The target is a DUF930 domain-containing protein from Hyphomicrobiales: MPHISAAPATLLLALVALSAGGLTAAQARSADDQMMRLEPSERIEQVCNTRAMGEVQRGQKGMHPDELVAYAYRDPVVKGAKINAPGAAVRSGGTWYHMAYECETAHEGLDVTRFHYTLGAAIPTSEWGAHYLVGQ

The starting antibody Fv, numbered sequentially along each chain, is: VH: EVQLVQSGAEVKKPGASVKVSCKASGYTFDFPVIHWVRQAPGQGLEWIGGILPILDFKFYRRKFQGRVTMTADTSTSTVYMELSSLRSEDTAVYYCARQADKNNAFDYWGQGTLVTVSS VL: DVQVTQSPSSLSASVGDRVTITCRSSESVTQSNGISLLSWYLHKPGKAPQLLIYEASNLASGVPDRFSGSGSGTDFTLTISSLQPEDFATYYCQQLKNGVYTFGQGTKVEIK

Backbone model:
């Protein structure tokens, strides 16, 4: 029996995260449906990585993140609806920076309810290969 | 009808990069995840990763993280997979595949692209 | 990472035979809602893989009903009730766990 549980009527992630990208309400609901096809741990990591890059851009003058590797230096720990990524790296302007973040989600991982990060130093290019980091 | 049409065969030297395209038609491109799977000679199928074009979400098997880049061009309904720092072990047929609308299986596949890495 | 092992690696069979292929995962691929994220594919040389079964037991569109799938948790079976000439191919199970798709090593079904 094919079965995809109907998502809750709340489509908060797609409306908050994707509205800035110009999506209609119908496209936002469809994006949530596609997100629900991801396994929960992957969904949570993707949602939180997107929020992390947005928070860095808002909180760090001149930063325009375009990629994040949550497991660059340590595996993240996913526990229920929360992810702790103490060994992340984020790329901005062709440079990778150390990052740690904590992220809590709701609505089966579609919405971020709490987010906190610290941004560290630029990572020397000699270290990038050992840590899954690619230049632009 | 749904079709995934891939770019043609490539011959590369070790250390080079290859970029394979996968053009989709017959459905709304933005929403389904497009996956990449390869098969080396005499070997089974190996999942490389996938991309969800509408959100630009990319999911790479860790074995390939750092060497693979997936991108999507919604204006041409095309996804790309670029694999860098090629080795002889990367010789394989590379397939793109669409994730089914209602489940996690891959319901439509491209014809495959042979990439040969040799000195 | 989850490991997936198919049995047998190869078999020889005649047209009309009943064929059974098993797939064993090192971890359960059954979600809390009871859905098993396990699919079966057919692959012939020079052709793209073809989806046969999704979610352990559901027949994909256009696939003949001589194909069936069963199982849950870690153990799954593909059955071909009466093998046809076009069924000589390599069969792969595929599972999804922890965000990673993993294929079994394949089972080659050859003409006897």
């Amino acid at each position: 029996m094919p079965h995809i549980s109907a998502a809750p009527a709340t489509l908060l992630l797609a409306l908050v995260a994707l509205s800035a990208g110009g999506l209609t309400a119908a496209q936002a609901r469809s994006a949530d449906d596609q997100m629900m096809r991801l396994e929960p741990s992957e969904r949570i990591e993707q949602v939180c990585n997107t929020r992390a890059m947005g928070e860095v851009q808002r909180g760090q003058k001149g930063m325009h993140p375009d990629e994040l590797v949550a497991y660059a230096y340590r595996d993240p720990v996913v526990k229920g609806a929360k992810i702790n990524a103490p060994g992340a790296a984020v790329r901005s302007g062709g440079t990778w920076y150390h990052m740690a973040y904590e992220c809590e989600t709701a609505h089966e991982g579609l919405d971020v309810t709490r987010f906190h990060y610290t941004l560290g130093a630029a990572i020397p290019t000699s270290e990038w290969g050992a840590h899954y980091l690619v230049g632009q | 009808e749904v079709q995934l049409v891939q770019s043609g065969a490539e011959v590369k030297k070790p250390g080079a990069s290859v970029k394979v395209s996968c053009k989709a038609s017959g459905y709304t491109f933005d929403f389904p995840v497009i996956h990449w799977v390869r098969q080396a000679p005499g070997q089974g199928l190996e999942w490389i990763g996938g991309i969800l074009p509408i959100l630009d979400f990319k999911f790479y098997r860790r074995k390939f993280q750092g060497r693979v880049t997936m991108t999507a061009d919604t204006s041409t309904s095309t996804v790309y997979m670029e694999l860098s720092s090629l080795r002889s072990e990367d010789t394989a047929v590379y397939y793109c595949a669409r994730q089914a609308d209602k489940n996690n299986a891959f319901d439509y596949w491209g014809q495959g692209t042979l990439v040969t890495v040799s000195s | 990472d989850v490991q997936v092992t198919q049995s047998p690696s190869s078999l020889s069979a005649s047209v009309g035979d009943r064929v059974t292929i098993t797939c064993r995962s090192s971890e359960s691929v059954t979600q809390s809602n009871g859905i098993s994220l396990l699919s079966w594919y057919l692959h012939k040389p020079g052709k793209a893989p073809q989806l046969l079964i999704y979610e352990a037991s559901n027949l994909a569109s256009g696939v003949p009903d001589r194909f069936s799938g069963s199982g849950s948790g870690t153990d799954f079976t593909l059955t071909i009730s009466s093998l046809q000439p076009e069924d000589f191919a390599t069969y792969y199970c595929q599972q999804l766990k922890n965000g990673v798709y993993t294929f079994g090593q394949g089972t080659k079904v050859e003409i006897k």

Every structure and binding outcome here is a computed prediction, not a measurement.

Step 1 is heavy D101V + light S57Y. Heavy D101 holds target R37 through a salt bridge and a backbone hydrogen bond, while light S57 has no regular partner. The pair is expected to reduce affinity, so the start remains the running best. No reliable binding arrangement emerges. Removing the charge opposite the arginine is a plausible cause, though the light swap may contribute.

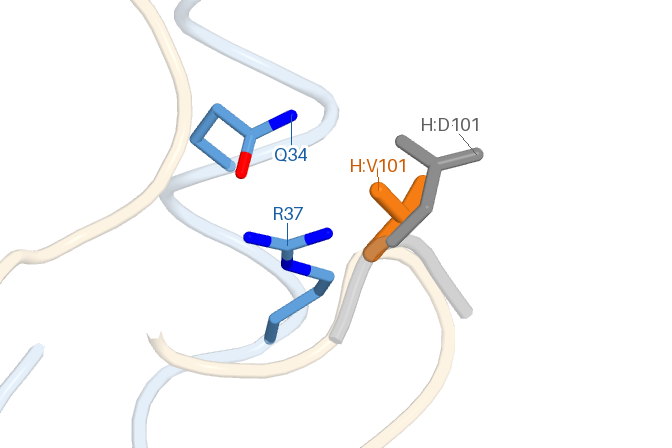
Heavy D101V beside target Q34 and R37, with the old side chain gray, the new one orange and target residues blue. Each close-up shows one of several predicted models, with close polar atoms joined by dashes; the text follows the consensus of the predictions, so the two can differ.

Step 2, heavy F31H + F59Y, alters two rings: the first rests on target S30 and Q34, the second on target L38, E42 and Q46. The variant is expected to reduce affinity sharply and is dropped. Its placement on the target is uncertain. Both swaps add polar atoms, which may be costly to bury without hydrogen-bond partners.

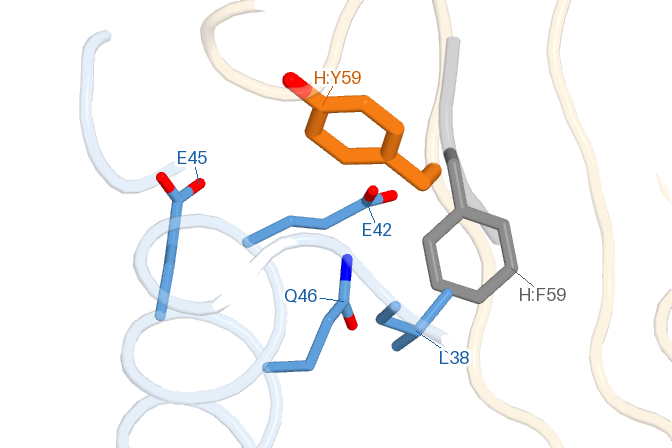
Heavy F59Y with target L38, E42, E45 and Q46.

Step 3 is heavy N104E + light N98D. The heavy asparagine hydrogen-bonds to the backbone of target R37, and the light one makes a backbone hydrogen bond with target E39. A large reduction in affinity is expected, and neither swap is kept. The complex cannot be modelled with confidence, perhaps because two new negative charges approach a stretch bearing target E39 and E42.

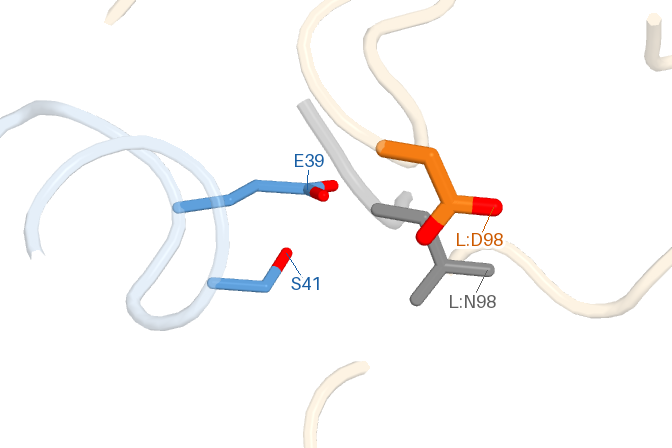
Light N98D near target E39 and S41.

In step 4, heavy F31L + V33Q replaces the ring lying against target S30 and Q34, along with a valine that has no steady contact. This is expected to enhance affinity and becomes the running best. The antibody shifts, leaving heavy L31 on target S30 and heavy Q33 just grazing target L38. Heavy I54 reaches target Q27, heavy F57 reaches target L38, and heavy N103 replaces N104 in hydrogen bonding to target R37. The benefit may lie more in this resettling than in either new side chain's contacts.

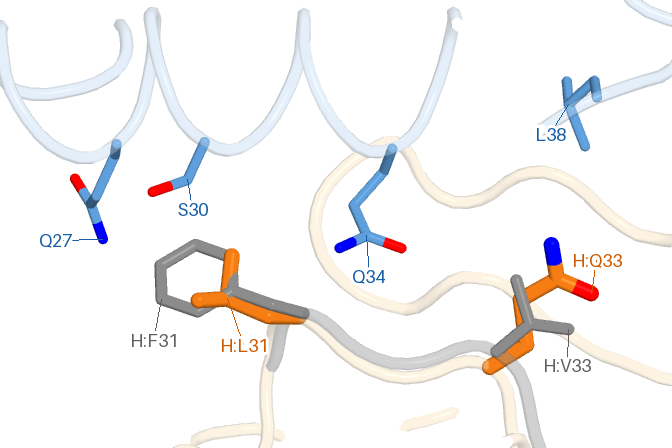
Heavy F31L + V33Q with target Q27, S30, Q34 and L38.

Step 5 is heavy I54L + N103S. The isoleucine touches target L23, Q27 and A31, and the asparagine has a backbone hydrogen bond with target R37. Predicted affinity is essentially unchanged, so the running best stands. Heavy L54 retains only target A31, suggesting that the other two contacts matter little. Heavy S103 preserves the backbone bond.

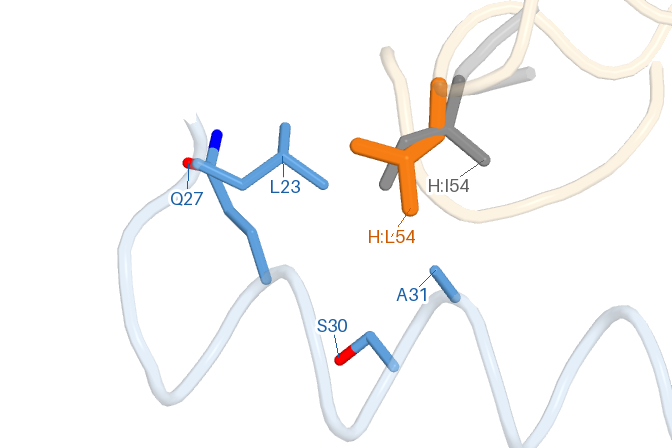
Heavy I54L with target L23, Q27, S30 and A31.

Step 6, heavy N103L + N104E, changes the asparagine bonded to target R37 and its neighbor, which now only brushes that arginine. Together the swaps are expected to reduce affinity greatly and are discarded. No dependable pose results. Glutamate at heavy 104 is shared with step 3, which suggests that acid is unwelcome here, although it is never tested alone.

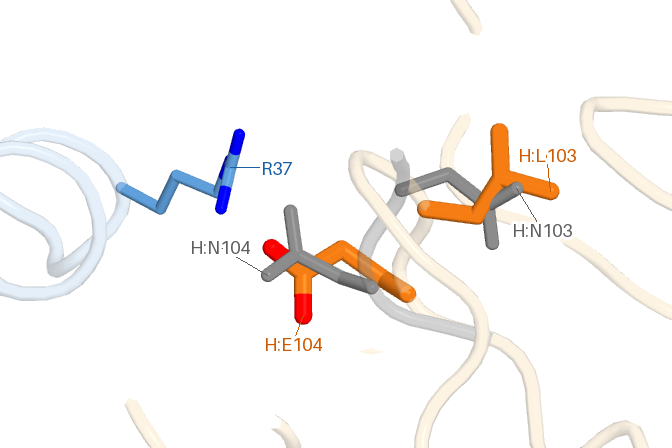
Heavy N103L + N104E beside target R37.

Step 7 is heavy F57H + K102Q. The phenylalanine lies against target M35, L38 and Q46, while the lysine scarcely reaches target R37. Expected affinity is much reduced, and the step 4 design stays. The new contacts cannot be assigned reliably. Histidine probably suits the methionine and leucine less well than a nonpolar ring does, and the lost positive charge may also matter.

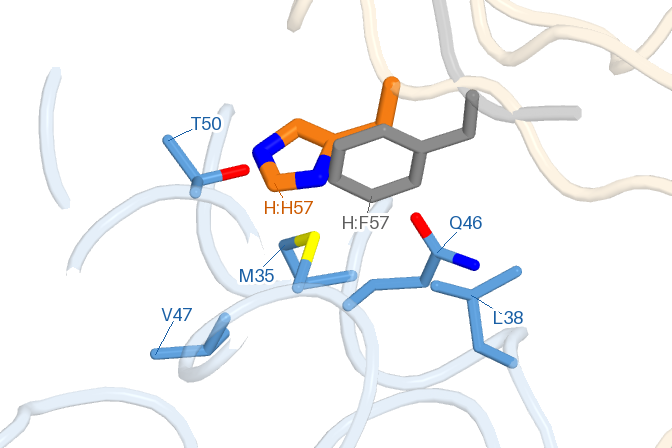
Heavy F57H with target M35, L38, Q46, V47 and T50.

Step 8, heavy F57I + N104Y, replaces the same ring on target M35, L38 and Q46, and the asparagine that skims target R37. The combination is expected to enhance affinity and is carried forward. In a shifted pose, heavy I57 keeps target M35 and Q46, while heavy Y104 spreads across target R37, L38 and E39. Heavy D30 and L31 gain hydrogen bonds to target S30 and Q34, respectively, and heavy K58 loses its bond to target Q46. The tyrosine's broad face is a likely contributor, but the two swaps cannot be separated.

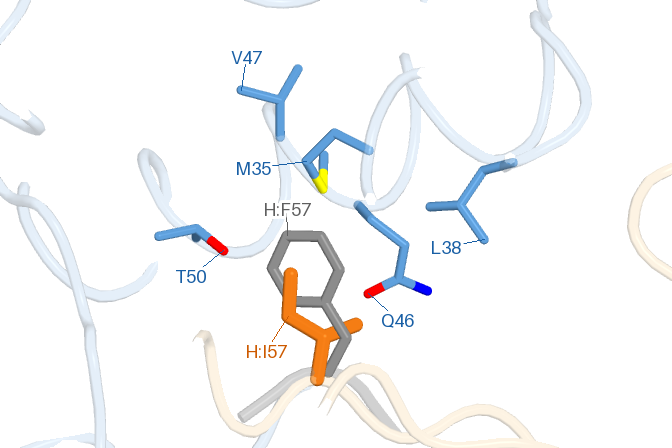
Heavy F57I with target M35, L38, Q46, V47 and T50.

Step 9 is heavy P32L + D56A. The proline lightly touches target Q34, and the aspartate has no consistent contact. These swaps are expected to reduce affinity and are left behind. Heavy L32 merely grazes target Q34 and R37. Despite gains elsewhere, heavy L52 loses target M35 and L38, and heavy D30 loses its bond to target S30. Proline's rigidity may help position the surrounding residues.

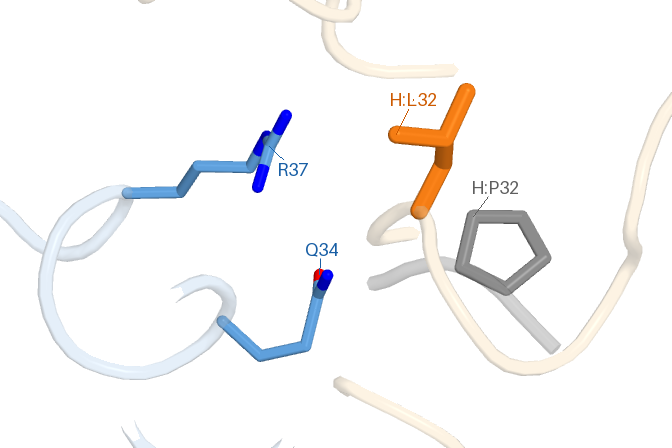
Heavy P32L near target Q34 and R37.

In step 10, heavy I57V + K58V shortens the isoleucine on target M35 and Q46 and replaces a lysine at the fringe of target Q46. A steep reduction in affinity is expected, so the step 8 design remains. The variant has no trustworthy pose. Valine may be too short at heavy 57, or the branching and lost charge at heavy 58 may disturb the loop.

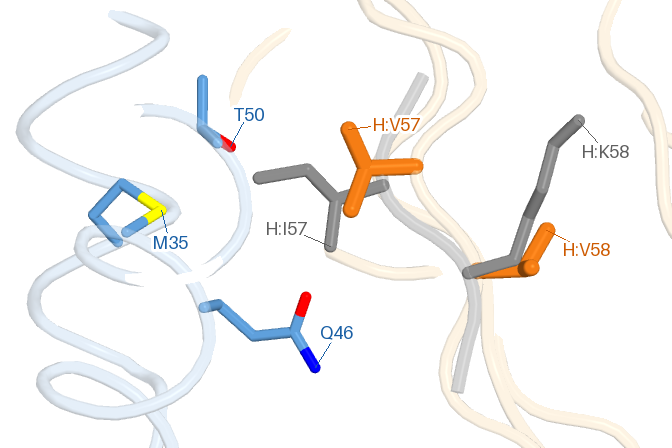
Heavy I57V + K58V, laid onto the earlier design's pose, with target M35, Q46 and T50.

Step 11 is heavy D56S + light G99R. The aspartate lacks a steady partner, whereas the glycine makes a backbone hydrogen bond with target E39. The variant is expected to reduce affinity and is not adopted. Yet light R99 keeps that bond, lies against target E42 and Y71, and forms salt bridges with target E42 and E45. These contacts do not explain the result.

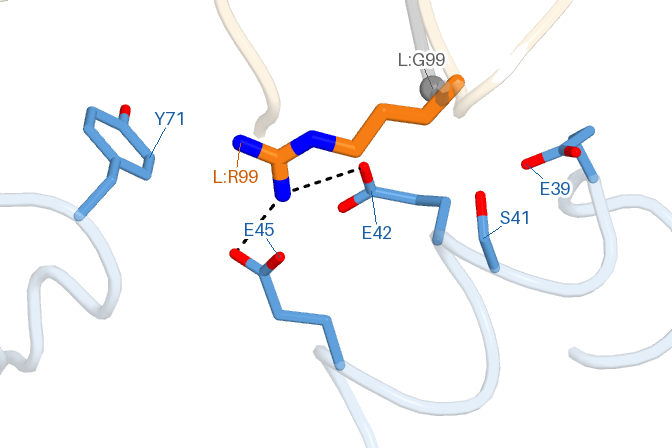
Light G99R with target E39, S41, E42, E45 and Y71.

Step 12, heavy I57Q + light G99A, changes the isoleucine against target M35 and Q46 and the glycine bonded to target E39. It is expected to reduce affinity severely, and the running best holds. No convincing complex is predicted. A polar amide may fit poorly against methionine, and alanine may restrict a backbone shape that glycine allows.

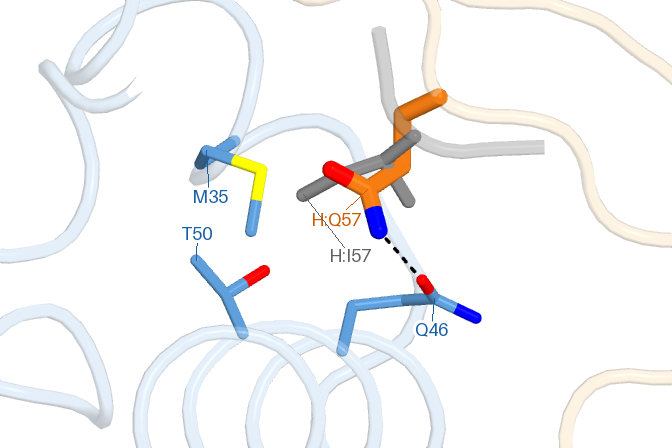
Heavy I57Q with target M35, Q46 and T50.

Step 13 is heavy L52S + Y104L. The leucine contacts target Q34, M35 and L38, and the tyrosine covers target R37, L38 and E39. Expected affinity is greatly reduced, and both swaps are set aside. Heavy S52 makes no lasting contact, heavy L104 misses target E39, and the pose shifts, breaking hydrogen bonds to target S30 and Q34. Shrinking both side chains probably removes too much packing surface.

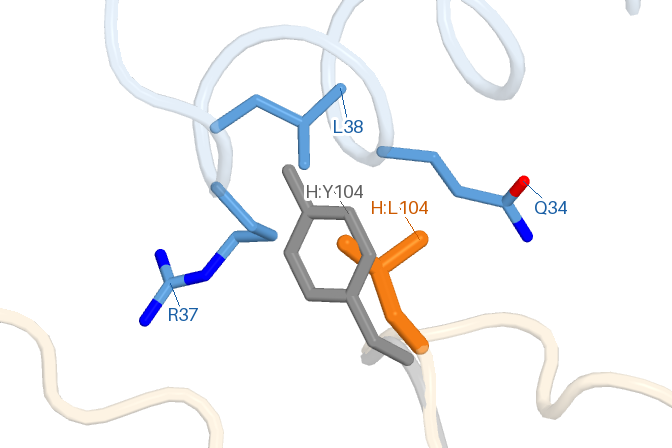
Heavy Y104L with target Q34, R37 and L38, the old binder laid onto the new pose.

Step 14, heavy L55Y + D56E, replaces a leucine on target A31 and M35 and the unengaged aspartate beside it. The pair is expected to reduce affinity and is dropped. Neither new residue holds a steady contact, although heavy F59 gains target E42. Tyrosine may be too bulky for the leucine's place against the helix.

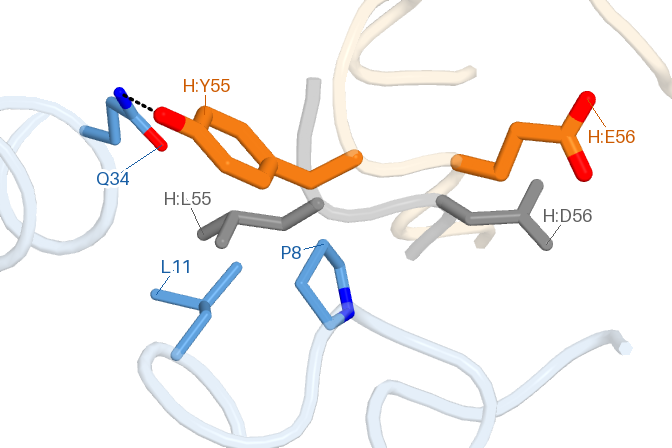
Heavy L55Y + D56E with target P8, L11 and Q34, the old binder laid onto the new pose.

Step 15, heavy L31F + Q33V, reverses step 4 at two residues that now hydrogen-bond with target Q34. It is expected to enhance affinity and becomes the running best. The pose shifts again: heavy F31 makes a backbone hydrogen bond with target R37, and heavy V33 packs against that arginine. Heavy D30, I54 and L55 all gain contacts with target Q34. The preferred pair at heavy 31 and 33 thus appears to depend on what occupies heavy 57 and 104.

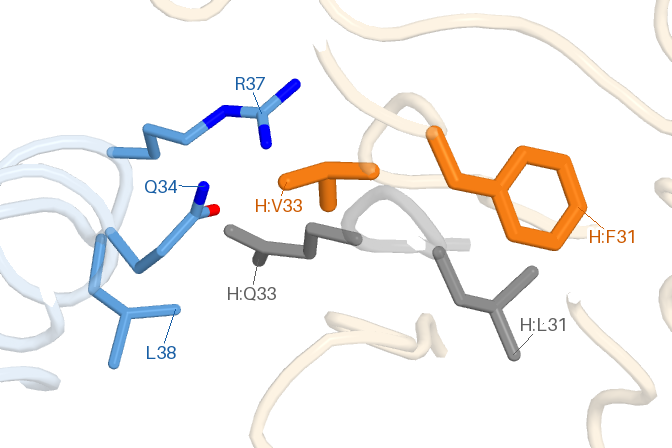
Heavy L31F + Q33V with target Q34, R37 and L38.

Step 16 is heavy D107G + light Q31R. The aspartate has no regular target contact, and the glutamine only just meets target P40. Affinity is expected to stay about level, so the swaps are not retained. Light R31 settles against target P40, and heavy D101 gains packing and a salt bridge with target R37. The cost of taking charges out of water may offset these additions.

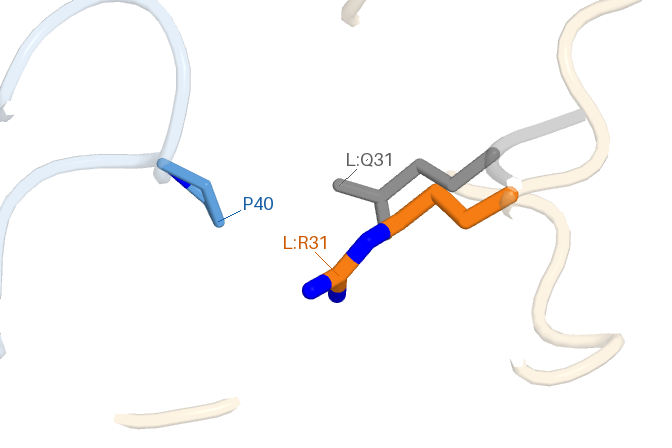
Light Q31R beside target P40.

The best design overall comes from step 15: VH: EVQLVQSGAEVKKPGASVKVSCKASGYTFDFPVIHWVRQAPGQGLEWIGGILPILDIKFYRRKFQGRVTMTADTSTSTVYMELSSLRSEDTAVYYCARQADKNYAFDYWGQGTLVTVSS VL: DVQVTQSPSSLSASVGDRVTITCRSSESVTQSNGISLLSWYLHKPGKAPQLLIYEASNLASGVPDRFSGSGSGTDFTLTISSLQPEDFATYYCQQLKNGVYTFGQGTKVEIK

It differs from the start only by heavy F57I + N104Y, which together are expected to enhance affinity greatly.

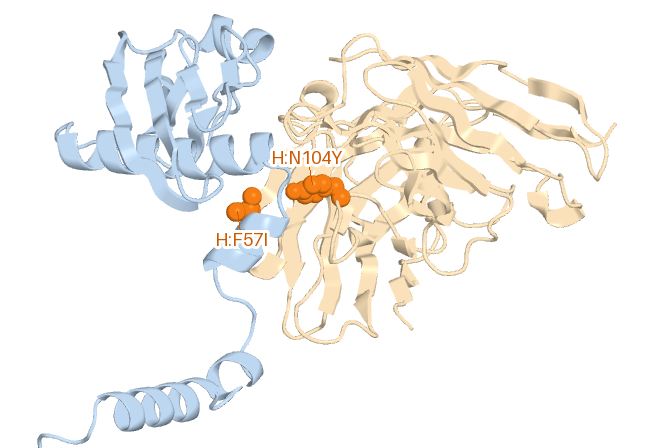
The whole final complex, with the target pale blue, the binder pale orange and the side chains changed by heavy F57I + N104Y as orange spheres.

The predictions favor nonpolar cover over target Q34, M35 and L38, supplied by aliphatic residues at heavy 52, 54, 55 and 57 and phenylalanine at heavy 59. Isoleucine at heavy 57 is favored together with tyrosine at heavy 104, which ends up against target L38 and E39 and hydrogen-bonded to the backbone of L38. With that pair present, heavy F31 and V33 are preferred beside target R37.

Polar contacts complete the modelled interface. Heavy D30 pairs with target R29, and heavy R62 with target D75 while resting on target Y71 and Y132. Hydrogen bonds involving backbone link heavy Q99 to target R37 and light G99 to target E39.

The cautions all come from paired swaps. The predictions disfavor acid at heavy 104, polar residues or valine at heavy 57, shrinking heavy 52 and 104 together, and tyrosine at heavy 55 or 59. They also favor leaving heavy P32, D56 and D101 and light G99 alone, even though heavy D56 has no steady target contact. Extra salt bridges do not by themselves ensure higher predicted affinity.